Student: The target is a nuclear transport factor 2 family protein from Pedobacter: MKNLILIALLSFSTVALAQTKSNTNSEVKSIESLGIALVDEQLAAYNTRDLEAFLSTYSDDIKIYSFPNKLSGEGKDYMTKVYGKFFKETPNLHCEIVNRTVLGNTIIDHEKVTGLTGGASMEAIAIYKLKDNKISEVYFISK

The starting binder is an antibody Fv: VH: EVQLVESGGGLVQPGGSLRLSCAASGFTLDNTFMNWVRQAPGKGLEWVGFILDIAALYTTEYSTSVKGRFTISRDNSKNTLYLQMNSLRAEDTAVYYCARVPSPDGGGFWGQGTLVTVSS VL: DIQMTQSPSSLSASVGDRVTITCRASSSIGYLHWYQQKPGKAPKLLIYDTSNLESGVPSRFSGSGSGTDYTLTISSLQPEDFATYYCQQMESNKYTFGQGTKLEIK

Co-folded model of the target and the binder:
């Protein structure tokens, strides 16, 4: 996504207001574009079971919740243990995004996962929160 | 050594409730897929339901014969799987097994079963 | 739901015979397991994911198939193989067993 960079060399009130509004919109779009890219990157890694690429999108202090606030686990050691085993055991794993909503530092995906053990599948809502250019929190809502 | 031990079976009246337990040892239930399967006397195997692992958000599914009446849950601090059976019927009479779902890393394993008898 | 139909329902054979048991799905499936059950005992996994031999299962057991048609083969029947055999599939989040095949000594 291209940032709208308005360089106002003139000190008009309307130009200053438009530049301020455009800069604020550009910052929101930049945050949203980063979030989309990170979530798509972890999705691509998930779909190829690439643990290193998957983990690289998350912060070191990543927290995973069951919505609204039950902590399921935290940190990259936790993620490595859980998803390392999961990727190894589910060679046909595939996640499809049914619908996505983006608002600032938040991406909400309706996920459909197939290729689980025994051909099982599941659906969930995943709420991704960004902080410091990484995914720092995930909240899951199960069916 | 992997072990699965079912308990909680017994005699119950139609319309009653019963909770079965499946205690696991030698592996962690937290990251395993688990089945409940039943076998009526002299009959074949009937799938009851499953519970998936934490990476699959412990997703459950049930056979149509029990959906809405039975609930699978787990207590990871006790490494124990549960089957809550409500609104029991005579056709629910069976030996109930818990079983680990086969995977490339771990074989399928079955408990010895617990008998549930539903009669007046 | 996918129905699984095993053939035959029962079978008599002699030690040393080659035995084939079939399982047909009502529509195409991707995953199928084979189990052995002896009287009064819990089932035992033989074959997972159509053709993979479970650890500790003798190599005389093999599985094959795709789509709707799957087979379990015992290449040289042994006395300990007399049991009931079940296939199991999982598609659309439901496991379904075949009705079983009882294998008896002739």
């Amino acid at each position: 996504m291209k940032n709208l960079i308005l360089i106002a060399l003139l000190s008009f009130s309307t130009v200053a207001l438009a530049q301020t509004k455009s800069n604020t919109n550009s910052e929101v779009k930049s945050i949203e574009s980063l979030g989309i890219a990170l979530v798509d990157e972890q999705l691509a890694a998930y779909n190829t079971r690439d643990l290193e690429a998957f983990l690289s999108t998350y912060s070191d202090d990543i927290k995973i919740y069951s919505f609204p606030n039950k902590l399921s686990g935290e940190g990259k050691d936790y993620m490595t243990k859980v998803y390392g085993k999961f990727f190894k055991e589910t060679p046909n794993l595939h996640c499809e995004i049914v619908n996505r909503t983006v608002l600032g530092n938040t991406i909400i995906d309706h996920e459909k996962v197939t290729g689980l053990t025994g051909g099982a599948s599941m659906e969930a809502i995943a709420i991704y929160k960004l902080k410091d250019n990484k995914i720092s929190e995930v909240y899951f809502i199960s069916k | 050594e992997v072990q699965l031990v079912e308990s909680g079976g017994g005699l119950v009246q139609p319309g009653g409730s019963l909770r079965l337990s499946c205690a696991a040892s030698g592996f962690t239930l937290d990251n395993t897929f688990m089945n409940w399967v039943r076998q009526a006397p002299g009959k074949g195997l009937e799938w009851v339901g499953f519970i998936l692992d934490i990476a699959a958000l412990y997703t459950t599914e049930y056979s149509t014969s029990v959906k809405g009446r039975f609930t699978i849950s787990r207590d990871n601090s006790k490494n124990t799987l549960y089957l809550q059976m409500n609104s029991l019927r005579a056709e629910d009479t069976a030996v109930y097994y818990c079983a680990r779902v086969p995977s490339p890393d771990g074989g399928g394993f079955w408990g010895q079963g617990t008998l549930v008898t539903v009669s007046s | 739901d996918i129905q699984m139909t095993q053939s035959p329902s029962s079978l008599s054979a002699s030690v040393g015979d080659r035995v084939t048991i079939t399982c047909r799905a009502s529509s195409s499936i991707g995953y199928l397991h084979w189990y052995q059950q002896k009287p009064g005992k819990a089932p035992k996994l033989l074959i997972y994911d159509t053709s993979n031999l479970e650890s500790g299962v003798p190599s005389r057991f093999s599985g094959s198939g795709s789509g709707t048609d799957y087979t379990l083969t015992i290449s040289s029947l042994q006395p300990e193989d007399f049991a009931t055999y079940y296939c199991q599939q999982m598609e659309s989040n439901k496991y379904t067993f075949g009705q079983g095949t009882k294998l008896e000594i002739k």

Where do they meet?

Tutor: H: and L: mark the binder's heavy and light chains, each numbered sequentially; target residues have no prefix. The site includes a helical stretch bearing K85, F86 and E89, a loop from L116 to S121, and strand residues M122 and F140. The heavy chain reaches all three parts, the light chain mainly the loop. All structures and outcomes here are computational predictions, not measurements.

Student: What about H:A55I + L:M90V + L:N93E? H:A55 touches F86, L:M90 meets G118 and A120, and L:N93 hydrogen-bonds to S121.

Tutor: The calculation strongly disfavors this mutant. No reliable pose emerges, so the new contacts are unknown and no single edit takes the blame.

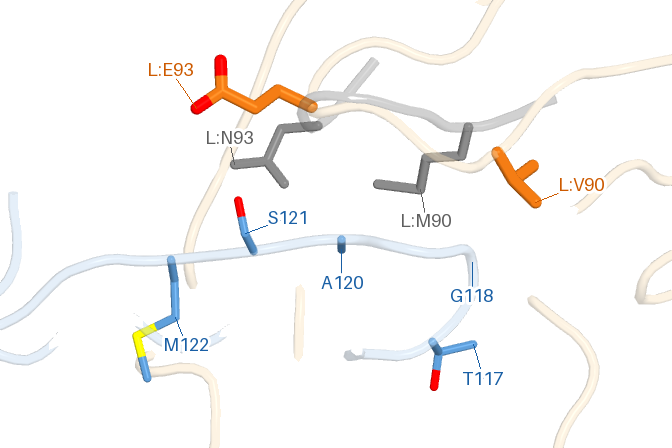
L:N93E and L:M90V overlaid on the earlier pose near G118, A120 and S121, with old side chains gray, new ones orange and target residues blue. Throughout, dashed lines are the polar contacts of just the one model drawn; only those that persist from model to model count as bonds in the text.

Student: And H:L57S + L:M90F? H:L57 rests on F140, and L:M90 on the loop.

Tutor: It is also strongly disfavored, again without a dependable pose. Serine may forfeit hydrophobic packing against F140, but the edits cannot be separated.

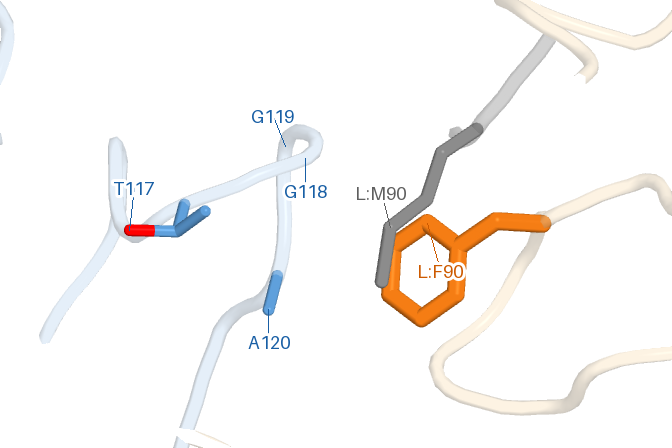
L:M90F beside target residues T117 to A120.

Student: How about H:N31H + H:I54Q + L:Y31S? H:N31 touches K85, H:I54 grazes Y78 and V82, and L:Y31 covers G118 and G119 while hydrogen-bonding to N92.

Tutor: The calculation is indifferent, so the starting design remains the incumbent. Histidine adds V82 and glutamine hydrogen-bonds to Y78, while serine loses contact. Gains and losses may cancel.

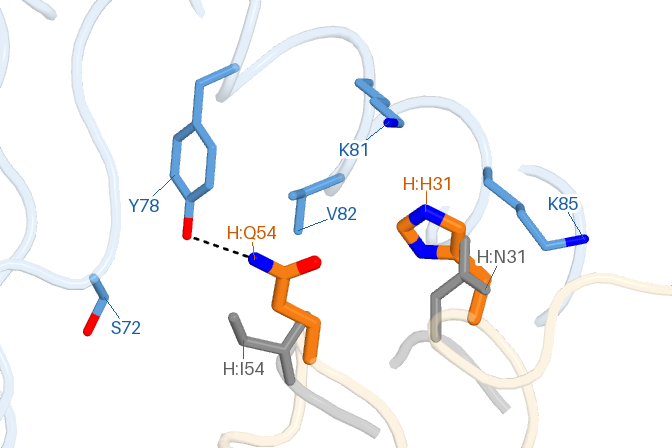
H:N31H and H:I54Q near Y78, V82 and K85.

Student: What of H:L52P + H:D105E + L:Y31N? H:L52 touches A120, H:D105 sits against the like-charged E89, and L:Y31 lies on the loop glycines.

Tutor: This mutant is disfavored. The pose shifts, both edited heavy positions lose contact, and asparagine only skims the glycines. Proline, which restricts the backbone, may distort CDR-H2.

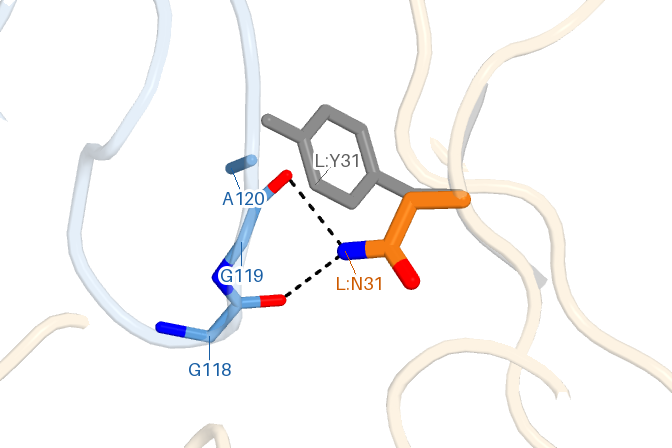
L:Y31N near G118, G119 and A120, with the old binder overlaid on the new pose.

Student: And H:P102Q + H:S103H? Both old residues graze T117, and H:S103 also grazes E89.

Tutor: The result is about neutral, and the incumbent stays. Glutamine makes no lasting contact and histidine only brushes E89, so neither seems to offer much.

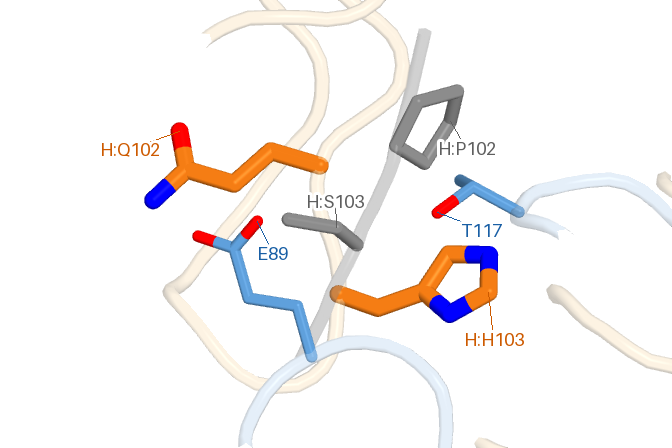
H:S103H and H:P102Q near E89 and T117.

Student: What about H:I54V + H:P104T + H:D105S + L:M90F? H:I54 grazes Y78 and V82, H:P104 and H:D105 face E89, and L:M90 touches G118 and A120.

Tutor: The calculation favors it, making it the incumbent. Valine settles against V82, threonine against P91, and phenylalanine across G118 and G119. Serine probably relieves repulsion with E89, and glycines leave backbone exposed for a flat ring to cover, though the credit belongs to the set.

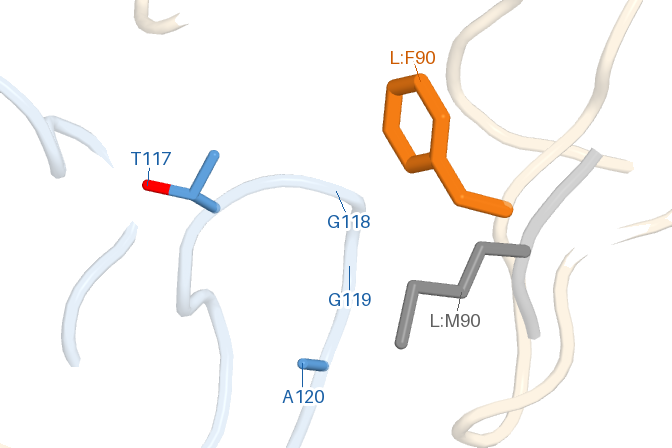
L:M90F with T117, G118, G119 and A120.

Student: From there, what does H:A55L + H:S103G do? H:A55 touches F86, and H:S103 now touches E89.

Tutor: It is disfavored. Leucine reaches V82, Y83 and F86, but H:N31 loses K85 and H:V54 loses V82. The added bulk may push its neighbors off the helix.

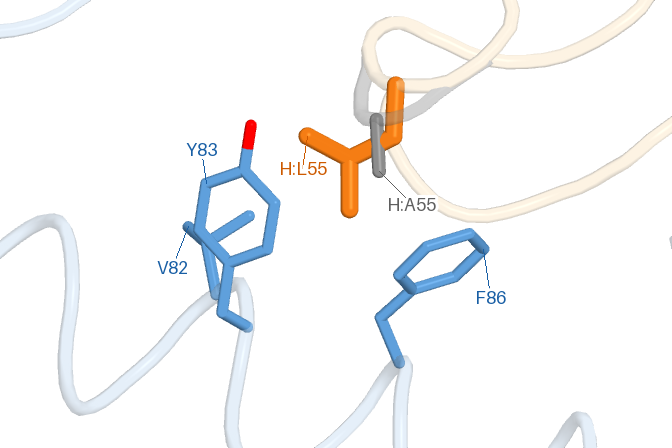
H:A55L near V82, Y83 and F86.

Student: And H:L52S + H:D53L? H:L52 meets A120, while H:D53 grazes F86.

Tutor: This too is disfavored. Serine meets M122 in a shifted pose, and the new leucine merely brushes F86. H:F33 loses T117 and H:N31 its hydrogen bond to K85, so H:L52 may help seat the binder.

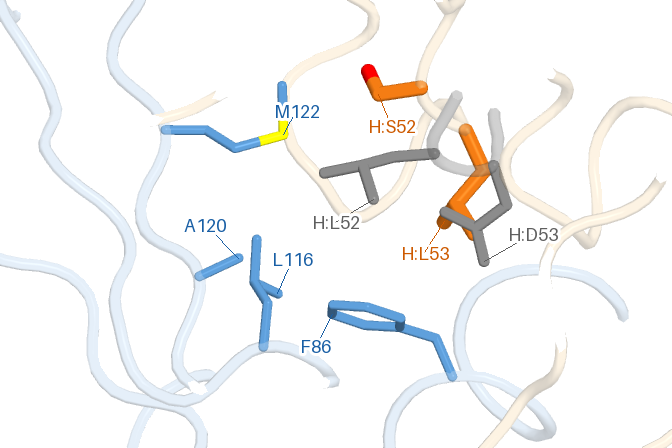
H:L52S and H:D53L among F86, L116, A120 and M122.

Student: How about H:L52V + H:T59Y + L:F90Q? These touch A120, M122 and the loop glycines, respectively.

Tutor: The calculation strongly disfavors it. Tyrosine keeps M122, but valine loses contact and glutamine retains only G118. Thinner nonpolar packing on the loop is a plausible cause.

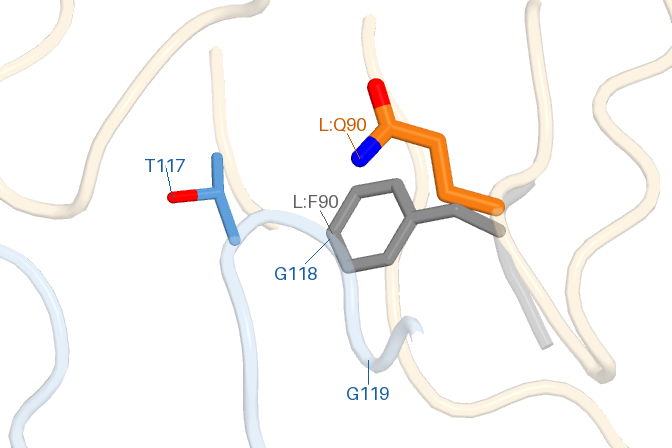
L:F90Q near T117, G118 and G119.

Student: What of H:Y58V + L:E54Q? Neither old residue consistently touches the target.

Tutor: It is favored and becomes the incumbent. The new residues also lack steady contact, yet the pose shifts: H:T28 and the H:D30 backbone hydrogen-bond to K85, replacing the bond from H:N31. The effect seems indirect.

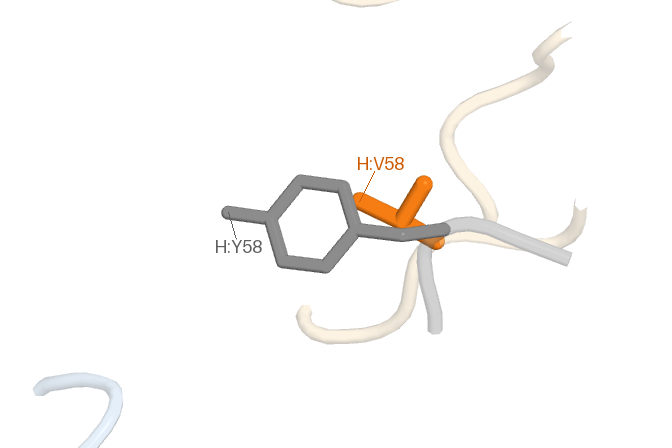
H:Y58V, with no target residue close enough to draw.

Student: And H:G108P + L:G30S? Neither glycine has a steady target contact.

Tutor: The calculation favors this pair, and both edits carry forward. They remain off the interface, while H:T104 gains a hydrogen bond to the E89 backbone. Replacing flexible glycines might steady the loops, but their own contacts explain nothing.

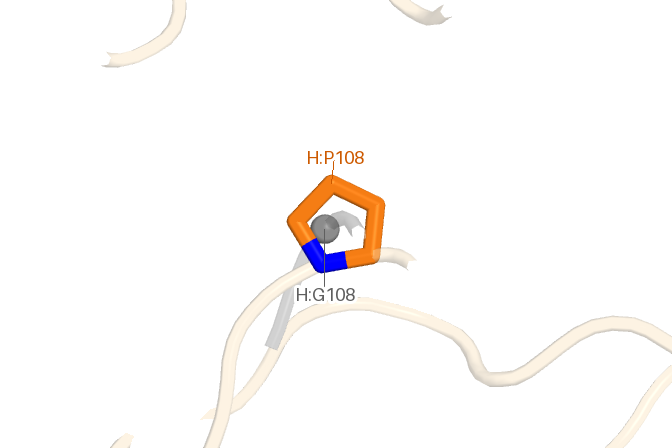
H:G108P, with no target residue in drawing range.

Student: What about H:F33L + H:A55F + L:Y31V + L:F90L? H:F33 now touches T117 and A120, H:A55 touches Y83 and F86, and both light residues touch G119.

Tutor: It is strongly disfavored. H:F55 adds V82 and H:L33 keeps T117, but the light positions largely leave the loop, and H:D30 loses a salt bridge with K85. Crowding at the helix and lost aromatic cover may both contribute.

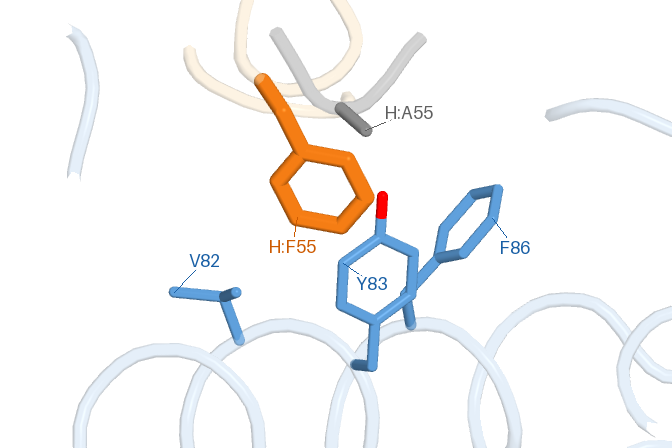
H:A55F near V82, Y83 and F86, with the old binder overlaid on the new pose.

Student: And H:N31T + H:F33A + H:L52W + H:A55I? H:N31 touches K85 and H:L52 now touches L116; the others sit as just described.

Tutor: Again the mutant is strongly disfavored. Threonine hydrogen-bonds to K85, and tryptophan and isoleucine broaden their contacts, but alanine leaves the loop and H:V54 loses L116. The larger side chains may disturb the fit despite touching more.

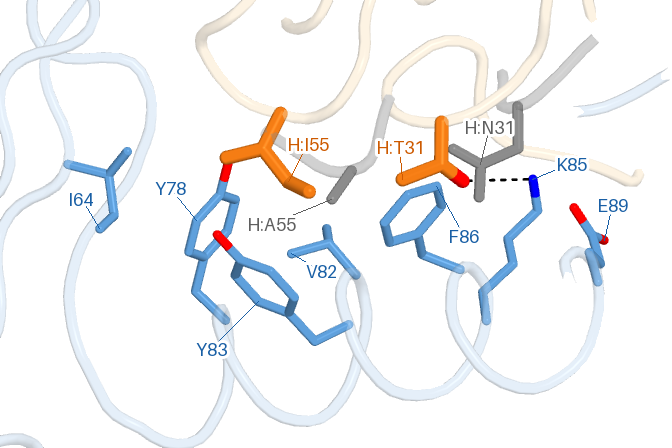
H:A55I and H:N31T near V82, Y83, K85 and F86.

Student: How about H:N31L + H:F33L + H:A55G? The old contacts include K85, T117 and Y83, respectively.

Tutor: This one is favored and takes over as incumbent. H:L31 lies against K85 and F86, and H:L33 keeps T117. Glycine only brushes the helix, but the H:A56 backbone now hydrogen-bonds to Y83, suggesting that removing a methyl group allows a closer approach.

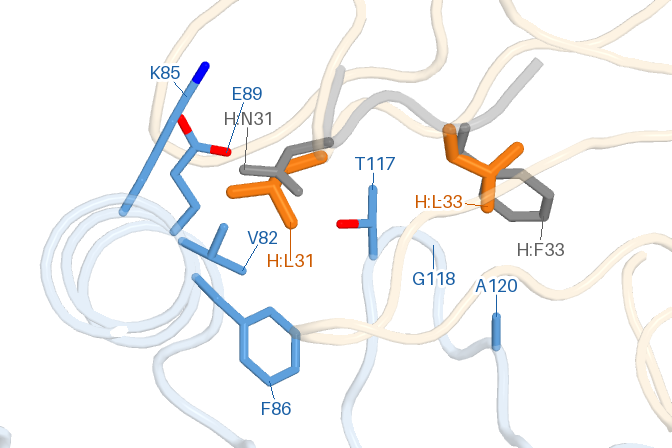
H:N31L and H:F33L near K85, F86 and T117.

Student: What of H:L31N + H:L33I + H:D53Y? The leucines hold the contacts you just named, and H:D53 grazes F86.

Tutor: The calculation disfavors it. Asparagine hydrogen-bonds to E89 and T90, isoleucine keeps T117, and tyrosine finds no steady partner. H:T28 and H:D30 lose their bonds to K85, which probably outweighs the gains.

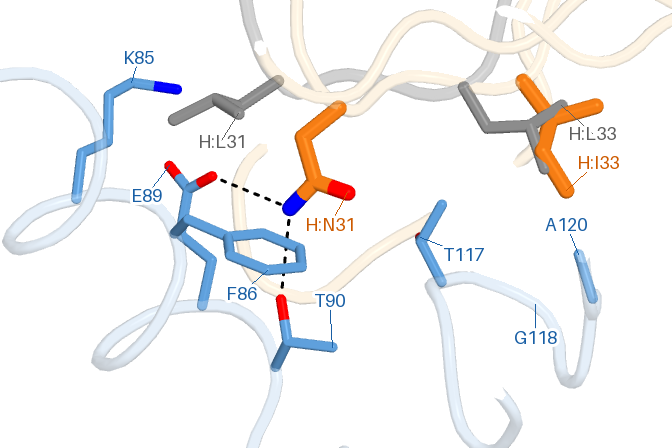
H:L31N and H:L33I near K85, F86, E89, T90 and T117.

Student: And H:D30F + H:L33F + H:F50P + H:G55N? H:D30 pairs with K85, H:L33 touches T117, H:F50 grazes A120, and H:G55 skims the helix.

Tutor: It is strongly disfavored. In a shifted pose, H:F30 meets V82, H:F33 adds A120, proline lacks contact, and asparagine hydrogen-bonds to Y83 in place of H:A56. Removing the charge partner of K85 and filling the glycine's space are likely costs.

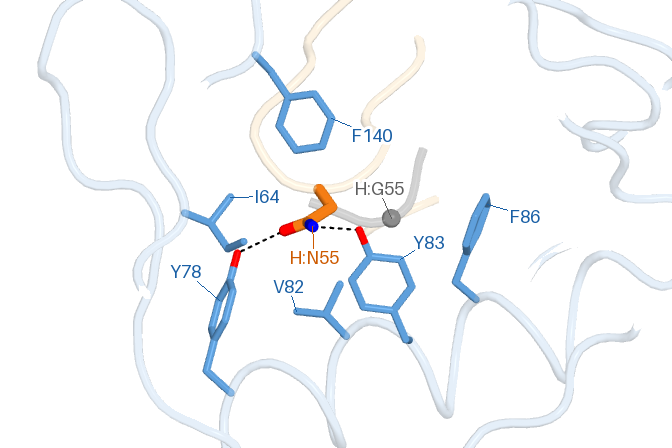
H:G55N near V82, Y83 and F86.

Student: Which design is best overall?

Tutor: The incumbent that took on H:N31L + H:F33L + H:A55G. It also carries H:I54V, H:Y58V, H:P104T, H:D105S, H:G108P, L:G30S, L:E54Q and L:M90F. The calculation strongly favors it over the start, and its interface is confidently predicted.

Its sequence is: VH: EVQLVESGGGLVQPGGSLRLSCAASGFTLDLTLMNWVRQAPGKGLEWVGFILDVGALVTTEYSTSVKGRFTISRDNSKNTLYLQMNSLRAEDTAVYYCARVPSTSGGPFWGQGTLVTVSS VL: DIQMTQSPSSLSASVGDRVTITCRASSSISYLHWYQQKPGKAPKLLIYDTSNLQSGVPSRFSGSGSGTDYTLTISSLQPEDFATYYCQQFESNKYTFGQGTKLEIK

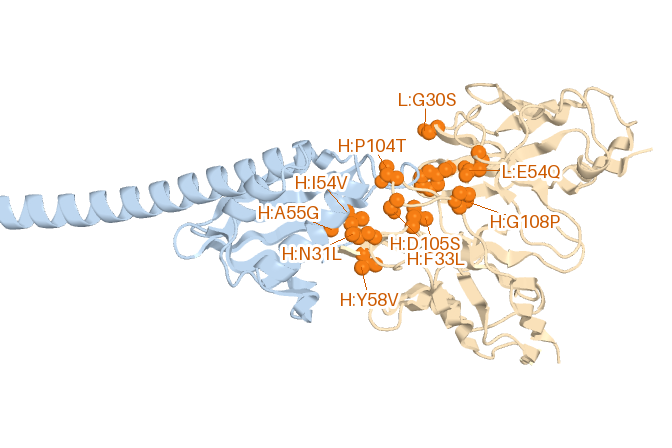
The final complex, with the target pale blue, the binder pale orange and changed side chains as orange spheres.

Student: So what does this target want?

Tutor: At the helix, the predictions favor polar and acidic partners for K85 at H:T28 and H:D30, a hydrophobic H:L31 against F86, and a tiny residue at H:55 so that the neighboring backbone can reach Y83. Near E89 they favor small, neutral hydrogen-bonders, H:T104 and H:S105.

They also favor aliphatic H:L33, H:L52, H:V54 and H:L57 across L116, T117, M122 and F140, with H:T59 beside M122. The rings of L:F90 and L:Y31 cover the loop glycines, and L:N93 hydrogen-bonds to the S121 backbone.

Avoid enlarging H:55, replacing H:L52 or breaking the K85 salt bridge, since every mutant that does so is disfavored. Because the edits always come in groups, these preferences remain inferences.